Side chains at the interface of a minibinder and a DUF3010 protein

A phenylalanine on an accessible strand marks the binding site on the target, a DUF3010 domain-containing protein from Gammaproteobacteria. Its backbone offers a binder a place to pair, and its side chain belongs to a hydrophobic patch. The binder here is a 78-residue minibinder with three helices and a short strand. None of these designs has been made or assayed, and both structures and outcomes are computed.

Target sequence: MKIFAVELKGKEANLCLLSLKQGMFSIPDCRSQKLVLSDAFDNQQMRQFQKSFQKLIEDYQVEHVVIKTRETRGKHAGSAESFKMETAIQLIADLDVTFISNADIKEKLKRNPLSVDFRGTGLRQFQENAFVAGYAFLSK

Starting binder: SMTEEEKKERRRMKRGLREVLRSVPMEPSPEKLKKFMEFTKRLLKFIGEGKPKEFEKEFEKFKKLVEELKKEYAKAHQ

Backbone model:
Amino acid sequence: MKIFAVELKGKEANLCLLSLKQGMFSIPDCRSQKLVLSDAFDNQQMRQFQKSFQKLIEDYQVEHVVIKTRETRGKHAGSAESFKMETAIQLIADLDVTFISNADIKEKLKRNPLSVDFRGTGLRQFQENAFVAGYAFLSK
Amino acid sequence: SMTEEEKKERRRMKRGLREVLRSVPMEPSPEKLKKFMEFTKRLLKFIGEGKPKEFEKEFEKFKKLVEELKKEYAKAHQ
Repeated sequence: MKIFAVELKGKEANLCLLSLKQGMFSIPDCRSQKLVLSDAFDNQQMRQFQKSFQKLIEDYQVEHVVIKTRETRGKHAGSAESFKMETAIQLIADLDVTFISNADIKEKLKRNPLSVDFRGTGLRQFQENAFVAGYAFLSK
Repeated sequence: SMTEEEKKERRRMKRGLREVLRSVPMEPSPEKLKKFMEFTKRLLKFIGEGKPKEFEKEFEKFKKLVEELKKEYAKAHQ
């Protein structure tokens, strides 16, 4: 299964392309590590964000999208832009989207600890949360 | 500060480690997981310290461990 793991934070979608096939975990090369939504009140920028995300899904033949959830209210609530980006992704036709919470990630990693030290992967530091979410999703 | 040669060697070591870590077995046994993570930590330390001889020696051992793990997973998934 090839997936895009996504962390939506501020005005940015942090991306991590991951694969699990027959017990082998892989981090395929990906041309994009992040997408940006500069102005969520601009209809054309919203459409361009969705189109850019969809093109990555198509070009890398992604089978599933995993989005790390965030709080909707309170001191630690996600940005308005993060929820707009999430909605744009959810509305892409024929795309399978799953949500994974911090609690789900913690529980998965307790059973199946990371077998990969993130620092050695060559991924950008801002991709770490997306990477961990995707790893947890792929684990049993 | 590092020379250009030292920066180039550090990049080479990082690339080598990255290539191995980008395709690994998921869910190894606790003992093998511990060895795997300890190797990775040492290799990252040698990269940061600019110790290519120590890196290469440990990296060969690490690659052998990863190949053993791949064989185990291939056999288990037959």

In the starting model, binder Arg22, Val24 and Met26 form backbone hydrogen bonds with target Ile27, Phe25 and Gly23, respectively. The Met26 side chain settles among target Leu20, Phe25, Tyr135, Leu138 and Ser139. Around this center, the binder's first helix covers target Gly120 to Gly122, its second runs along target Pro113 to Arg119, and its third meets the turn at target Gln22 to Met24. Each variant is built on, and compared with, the current lead, meaning the best design so far.

Variant 1. Binder Phe36, in the second helix, rests against target Ser115, and the replacement is Phe36 to Tyr. Predicted affinity falls sharply. The variant cannot be placed reliably on the target, so its contacts are unknown. Tyrosine differs only by a hydroxyl, and one possible reading is that the ring's surroundings have neither room nor a hydrogen-bond partner for that group. The starting design remains the current lead.

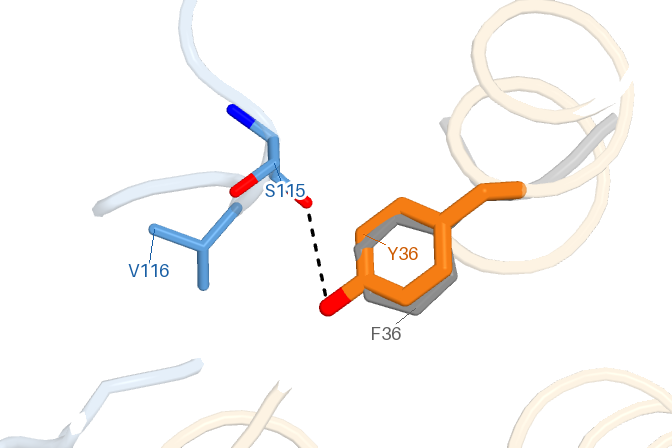
Binder Phe36 to Tyr beside target Ser115 and Val116, with the old side chain in gray, the new one in orange and target residues in blue. Dashes in these pictures mark polar contacts in a single prediction; the text counts only contacts that most of the models share.

Variant 2. The replacement Glu56 to Asp shortens a side chain in the binder's third helix that has no lasting contact with the target. The variant scores about level with the current lead in silico and is not kept. Aspartate also stays clear of the target, and preserving the charge at such a position probably leaves little for the interface to register.

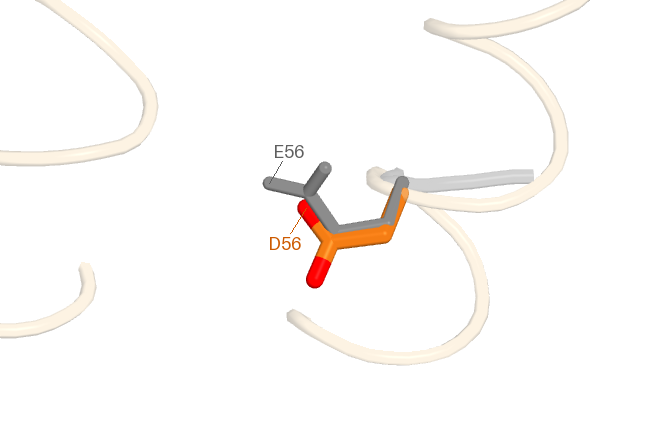
Binder Glu56 to Asp, with no target residue near enough to draw.

Variant 3. Three binder replacements come together: Leu44 to Val in the second helix, and Lys70 to Met and His77 to Arg in the third. The original residues lie against target Arg119, Met24 and Gln22, respectively. The combination underperforms in silico and is dropped. No dependable model of the complex emerges. Valine has less reach than leucine, methionine lacks lysine's charge, and arginine is longer than histidine, but their separate effects cannot be told apart.

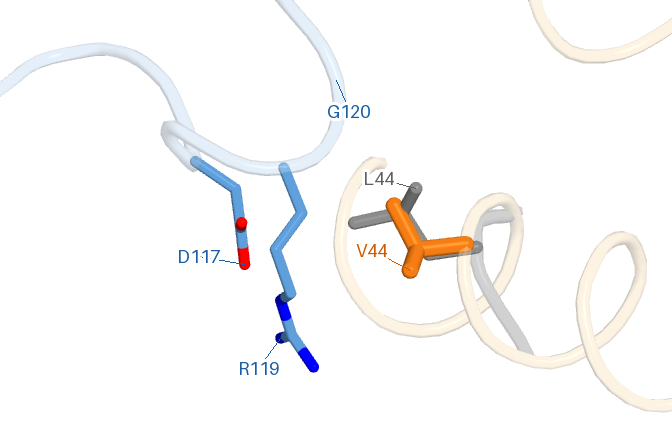
Binder Leu44 to Val, shown with target Asp117, Arg119 and Gly120.

Variant 4. Binder Glu72 sits in the third helix without consistently touching the target, and the replacement is Glu72 to Asp. This variant is expected to be a weaker binder, so glutamate stays. Its placement on the target is uncertain, and contacts do not explain the result. Aspartate is generally less comfortable in a helix than glutamate, though nothing here establishes that as the cause.

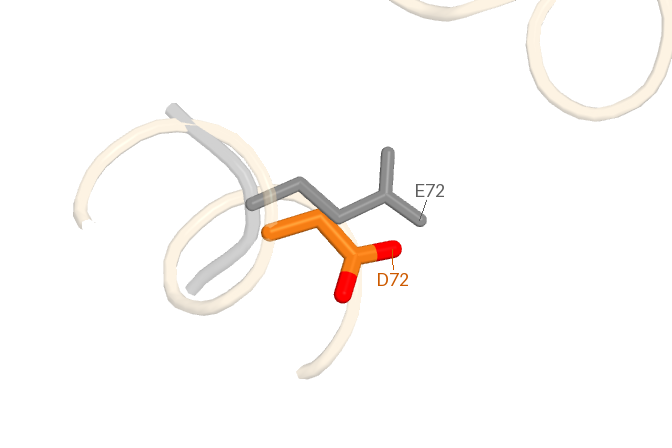
Binder Glu72 to Asp, with no target residue within drawing distance.

Variant 5. The replacement Tyr73 to Asn changes a residue in the binder's third helix that leans on target Gly23. Predicted affinity rises by a large margin, and the variant becomes the current lead. Asn73 keeps the Gly23 contact, adds packing against target Met24 and hydrogen-bonds to the backbone of target Gln22. Elsewhere, binder Ser23 gains a hydrogen bond to target Ser26, and binder Met26 gains backbone hydrogen bonds to target Ser115 and Tyr135. A turn often leaves backbone groups exposed, and a compact amide probably suits them better than a bulky ring does.

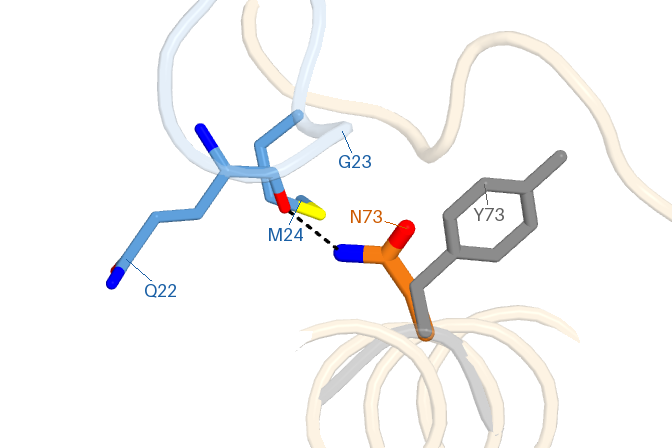
Binder Tyr73 to Asn, next to target Gln22, Gly23 and Met24.

Variant 6. This variant combines Ser23 to Asn in the binder's strand, Ser29 to Pro in the following loop, and Glu56 to Asp in the third helix. Of the old residues, only Ser23 steadily engages the target, through its hydrogen bond to Ser26. The modelled interaction gets stronger, and all three replacements pass into the current lead. Asn23 bonds to the same serine, Pro29 and Asp56 stay off the interface, and binder Asn73 loses its packing against target Met24. The contacts show no clear source for the gain. Proline might stiffen the loop, or asparagine might bond with better geometry, but neither is examined alone.

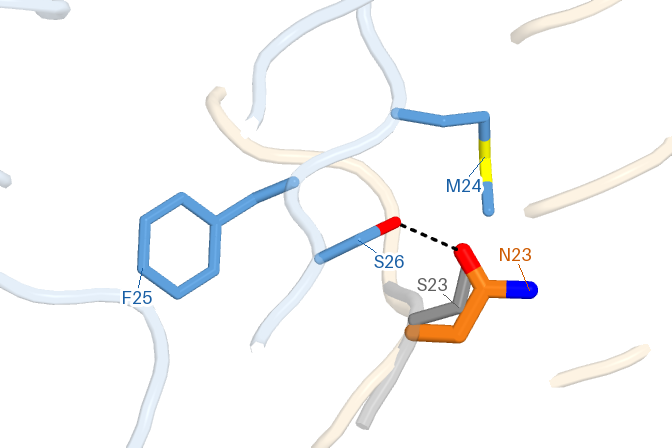
Binder Ser23 to Asn, alongside target Met24, Phe25 and Ser26.

Variant 7. Glu72 to Asp is now applied to the current lead, where this binder glutamate still has no stable partner on the target. Predicted affinity is essentially unchanged, and the replacement is not adopted. Asp72 finds no partner either, although its neighbor Asn73 regains contact with target Met24. Comparison with variant 4 suggests that the predicted effect of a replacement can depend on the sequence around it.

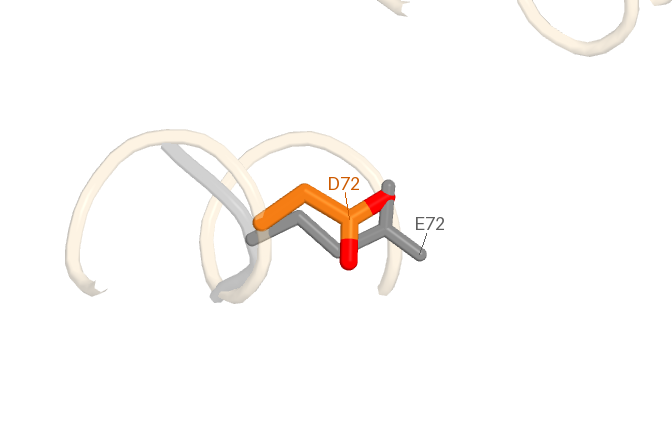
Binder Glu72 to Asp, with the target too distant to appear.

Variant 8. Binder Asn73 hydrogen-bonds to the backbone of target Gln22 and touches Gly23, and the replacement Asn73 to Tyr restores the starting residue. The variant scores below the current lead in silico, so asparagine is retained. Tyrosine still meets Gly23 but makes no bond to Gln22, while binder Pro28 gains contact with target Ser115. The exchange has now been made in both directions, and both results support the inference that this turn favors a small hydrogen-bonding side chain.

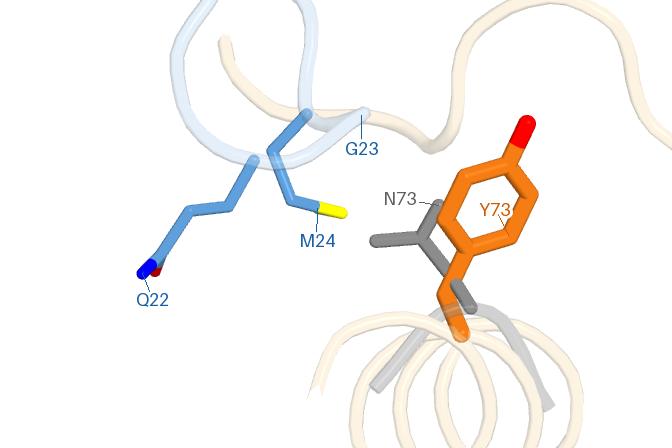
Binder Asn73 to Tyr, facing target Gln22, Gly23 and Met24.

Variant 9. The replacement is Arg22 to Val, at the end of the binder's first helix. The arginine forms a salt bridge with target Asp29 and a hydrogen bond to the backbone of target Thr121, and it meets target Ile27 through both packing and backbone pairing. The modelled interaction stays about as strong, and the current lead keeps arginine. Valine gives up the Asp29 and Thr121 interactions but preserves those with Ile27, and binder Asn73 picks up target Met24. Backbone pairing and packing may be what matter here, since exposed polar contacts often do little more than repay the cost of shedding water.

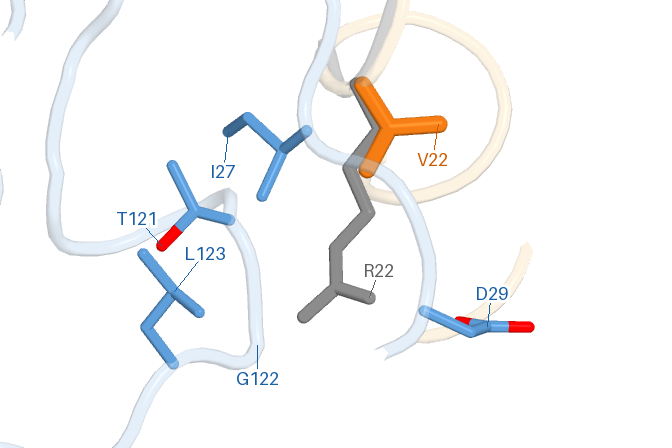
Binder Arg22 to Val, among target Ile27, Asp29, Thr121, Gly122 and Leu123.

Variant 10. In the binder's second helix, Leu44 lies against target Arg119, and the replacement is Leu44 to His. Predicted affinity falls, and leucine stays. Histidine maintains the Arg119 contact and adds a hydrogen bond to target Asp117. Meanwhile, binder Met26 loses its backbone bonds to target Ser115 and Tyr135, and binder Phe36 parts from Ser115. Leucine plausibly fits the hydrocarbon portion of the arginine better than a polar ring does, and the added hydrogen bond does not appear to compensate.

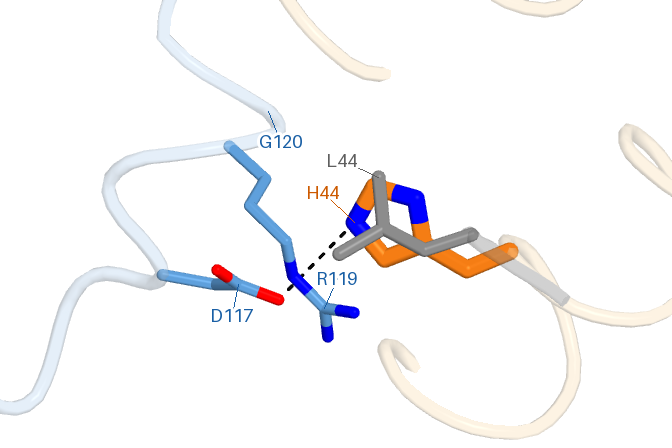
Binder Leu44 to His, near target Asp117, Arg119 and Gly120.

Variant 11. Leu44 to Ala reduces the same binder side chain, the one in contact with target Arg119, to a methyl group. The result is expected to be a much weaker binder and is set aside. Alanine only grazes target Asp117 and Arg119. Binder Arg22 also loses its packing with target Ile27 and its bond to Thr121, and binder Glu27 leaves target Asn112, though binder Asn73 gains target Met24. Alanine is nonpolar and forms helices well, so the likely deficit is bulk and reach.

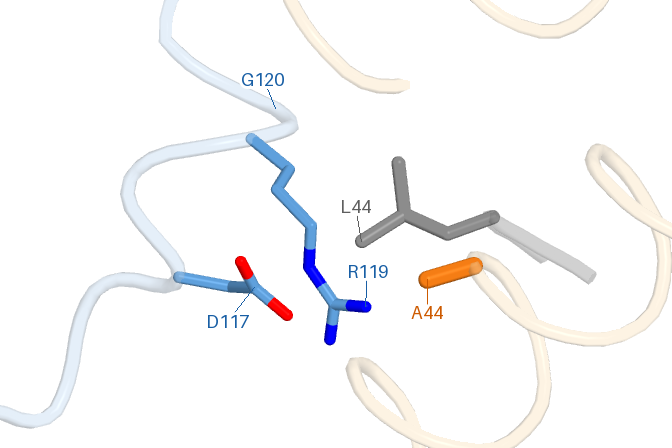
Binder Leu44 to Ala, drawn with target Asp117, Arg119 and Gly120.

Variant 12. Binder Pro28, in the loop after the strand, only brushes target Ser115 in the current lead, and the replacement is Pro28 to Met. The variant outperforms in silico and takes over as the current lead. Methionine has just as faint a contact with Ser115. Binder Met26 loses its backbone bonds to target Ser115 and Tyr135, and binder Glu27 loses target Asn112, so the contacts do not account for the improvement. Removing a proline next to binder Pro29 may let the loop relax, but that is conjecture.

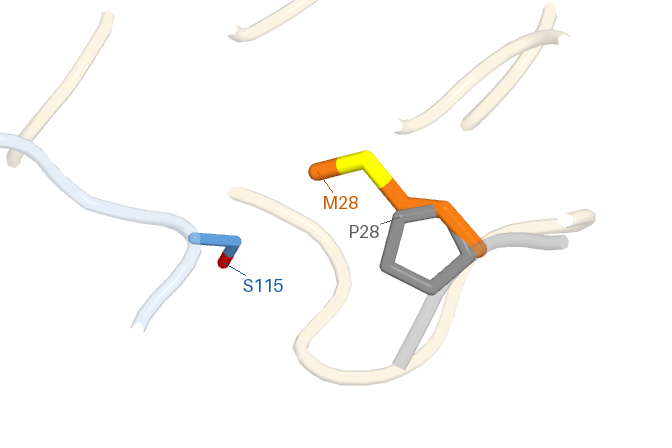
Binder Pro28 to Met, beside target Ser115.

Variant 13. The binder receives Arg18 to Leu and Arg22 to Ile in its first helix, and Lys70 to Val in its third. Arg18 covers target Thr121 and Gly122, Arg22 engages target Ile27, Asp29 and Thr121, and Lys70 rests on target Met24. The modelled interaction gets far weaker, and the variant is discarded. The binder now docks differently, with Leu18 against target Gln50 and Leu91, Ile22 against target Asn43, Met46 and Arg47, and Val70 without a regular partner. Trading three positive charges for hydrophobic groups may encourage this other arrangement, although no single replacement can be blamed.

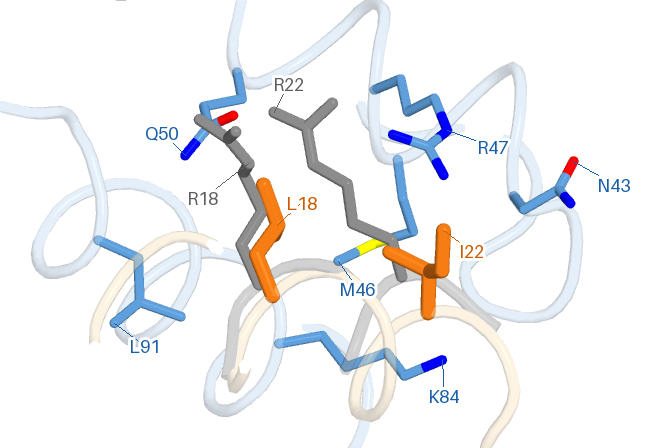
Binder Arg22 to Ile and Arg18 to Leu, with the old binder superimposed on the variant's pose, near target Asn43, Met46, Arg47, Gln50, Lys84 and Leu91.

Variant 14. Here the binder replacements are Arg18 to Tyr, Leu44 to Lys and Lys70 to Ile, one in each helix. In the current lead, Arg18 touches target Thr121 and Gly122, Leu44 touches target Asp117 and Arg119, and Lys70 touches target Met24. Predicted affinity falls steeply, and none is carried forward. Tyr18 and Ile70 keep their predecessors' partners, whereas Lys44 exchanges its packing for a salt bridge with Asp117. Binder Thr40 loses Asp117, and binder Arg22 adds a hydrogen bond to the backbone of target Ile27. A cost from lost packing at position 44 would agree with variant 11, but the other replacements may contribute.

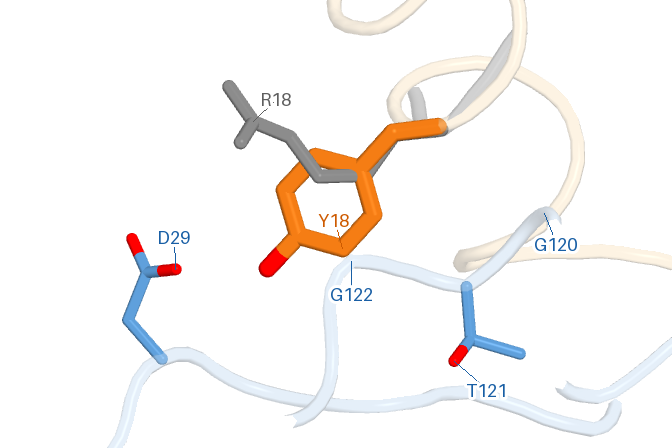
Binder Arg18 to Tyr, shown with target Asp29, Gly120, Thr121 and Gly122.

Variant 15. The same binder positions receive Arg18 to Tyr, Leu44 to His and Lys70 to Leu. Their former target partners are again Thr121 and Gly122, Asp117 and Arg119, and Met24. In silico, the variant scores far below the current lead, which stands. The new residues all keep those partners. However, binder Asn23 trades its hydrogen bond with target Ser26 for simple packing, binder His77 loses its bond to the backbone of target Gln22, and binder Thr40 leaves target Asp117. Binder Arg22 gains a bond to the backbone of target Ile27, and binder Asn73 gains target Met24. Together the replacements may shift the fit across the interface even while their local contacts persist.

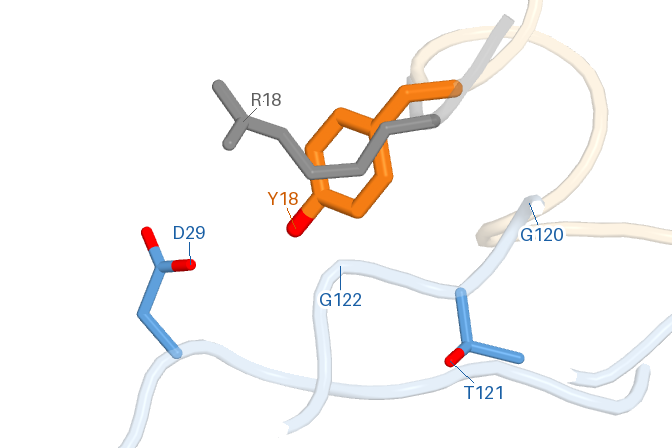
Binder Arg18 to Tyr in this combination, near target Asp29, Gly120, Thr121 and Gly122.

Variant 16. Binder Leu17, in the first helix, makes only glancing contact with target Gly120, and the replacement is Leu17 to Val. The variant is expected to bind about equally well and is not retained. Valine likewise just skims Gly120, while binder Leu21 gains contact with target Val116. Position 17 seems peripheral enough to accept a somewhat smaller hydrophobic residue.

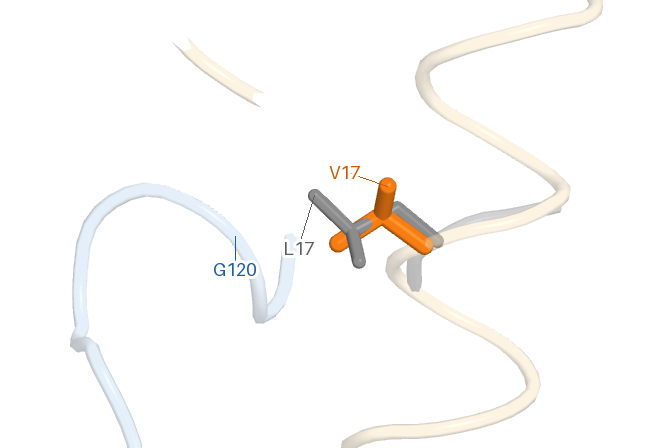
Binder Leu17 to Val, next to target Gly120.

The best design overall is variant 12, whose predicted affinity is far above that of the start. It carries Ser23 to Asn, Pro28 to Met, Ser29 to Pro, Glu56 to Asp and Tyr73 to Asn, and its interface is modelled with confidence.

Final binder: SMTEEEKKERRRMKRGLREVLRNVPMEMPPEKLKKFMEFTKRLLKFIGEGKPKEFDKEFEKFKKLVEELKKENAKAHQ

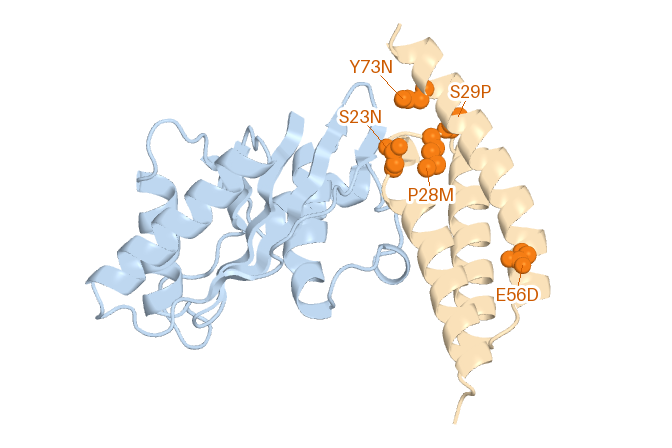
The whole final complex, with the target in pale blue, the binder in pale orange and the side chains that differ from the start as orange spheres.

For this target, the predictions favor a binder that pairs its backbone with target Gly23, Phe25 and Ile27 and places Met26 in the patch around target Phe25 and Tyr135. Binder Val24 and Met26 are never varied, so their importance is inferred from structure alone. Binder position 23 can hydrogen-bond to target Ser26 as either serine or asparagine, and position 22 tolerates valine, which keeps the backbone pairing but not the salt bridge.

The clearest predicted preferences on the binder are a small amide at position 73, bonding to the backbone of target Gln22, and a leucine-sized nonpolar side chain at position 44, against target Asp117 and Arg119. Methionine is favored over proline at binder position 28, for reasons the contacts leave open. The predictions disfavor tyrosine at binder position 36 or 73, a tiny or polar residue at 44, and the combinations tried that remove both Arg18 and Lys70, although the individual roles of those two residues remain unresolved.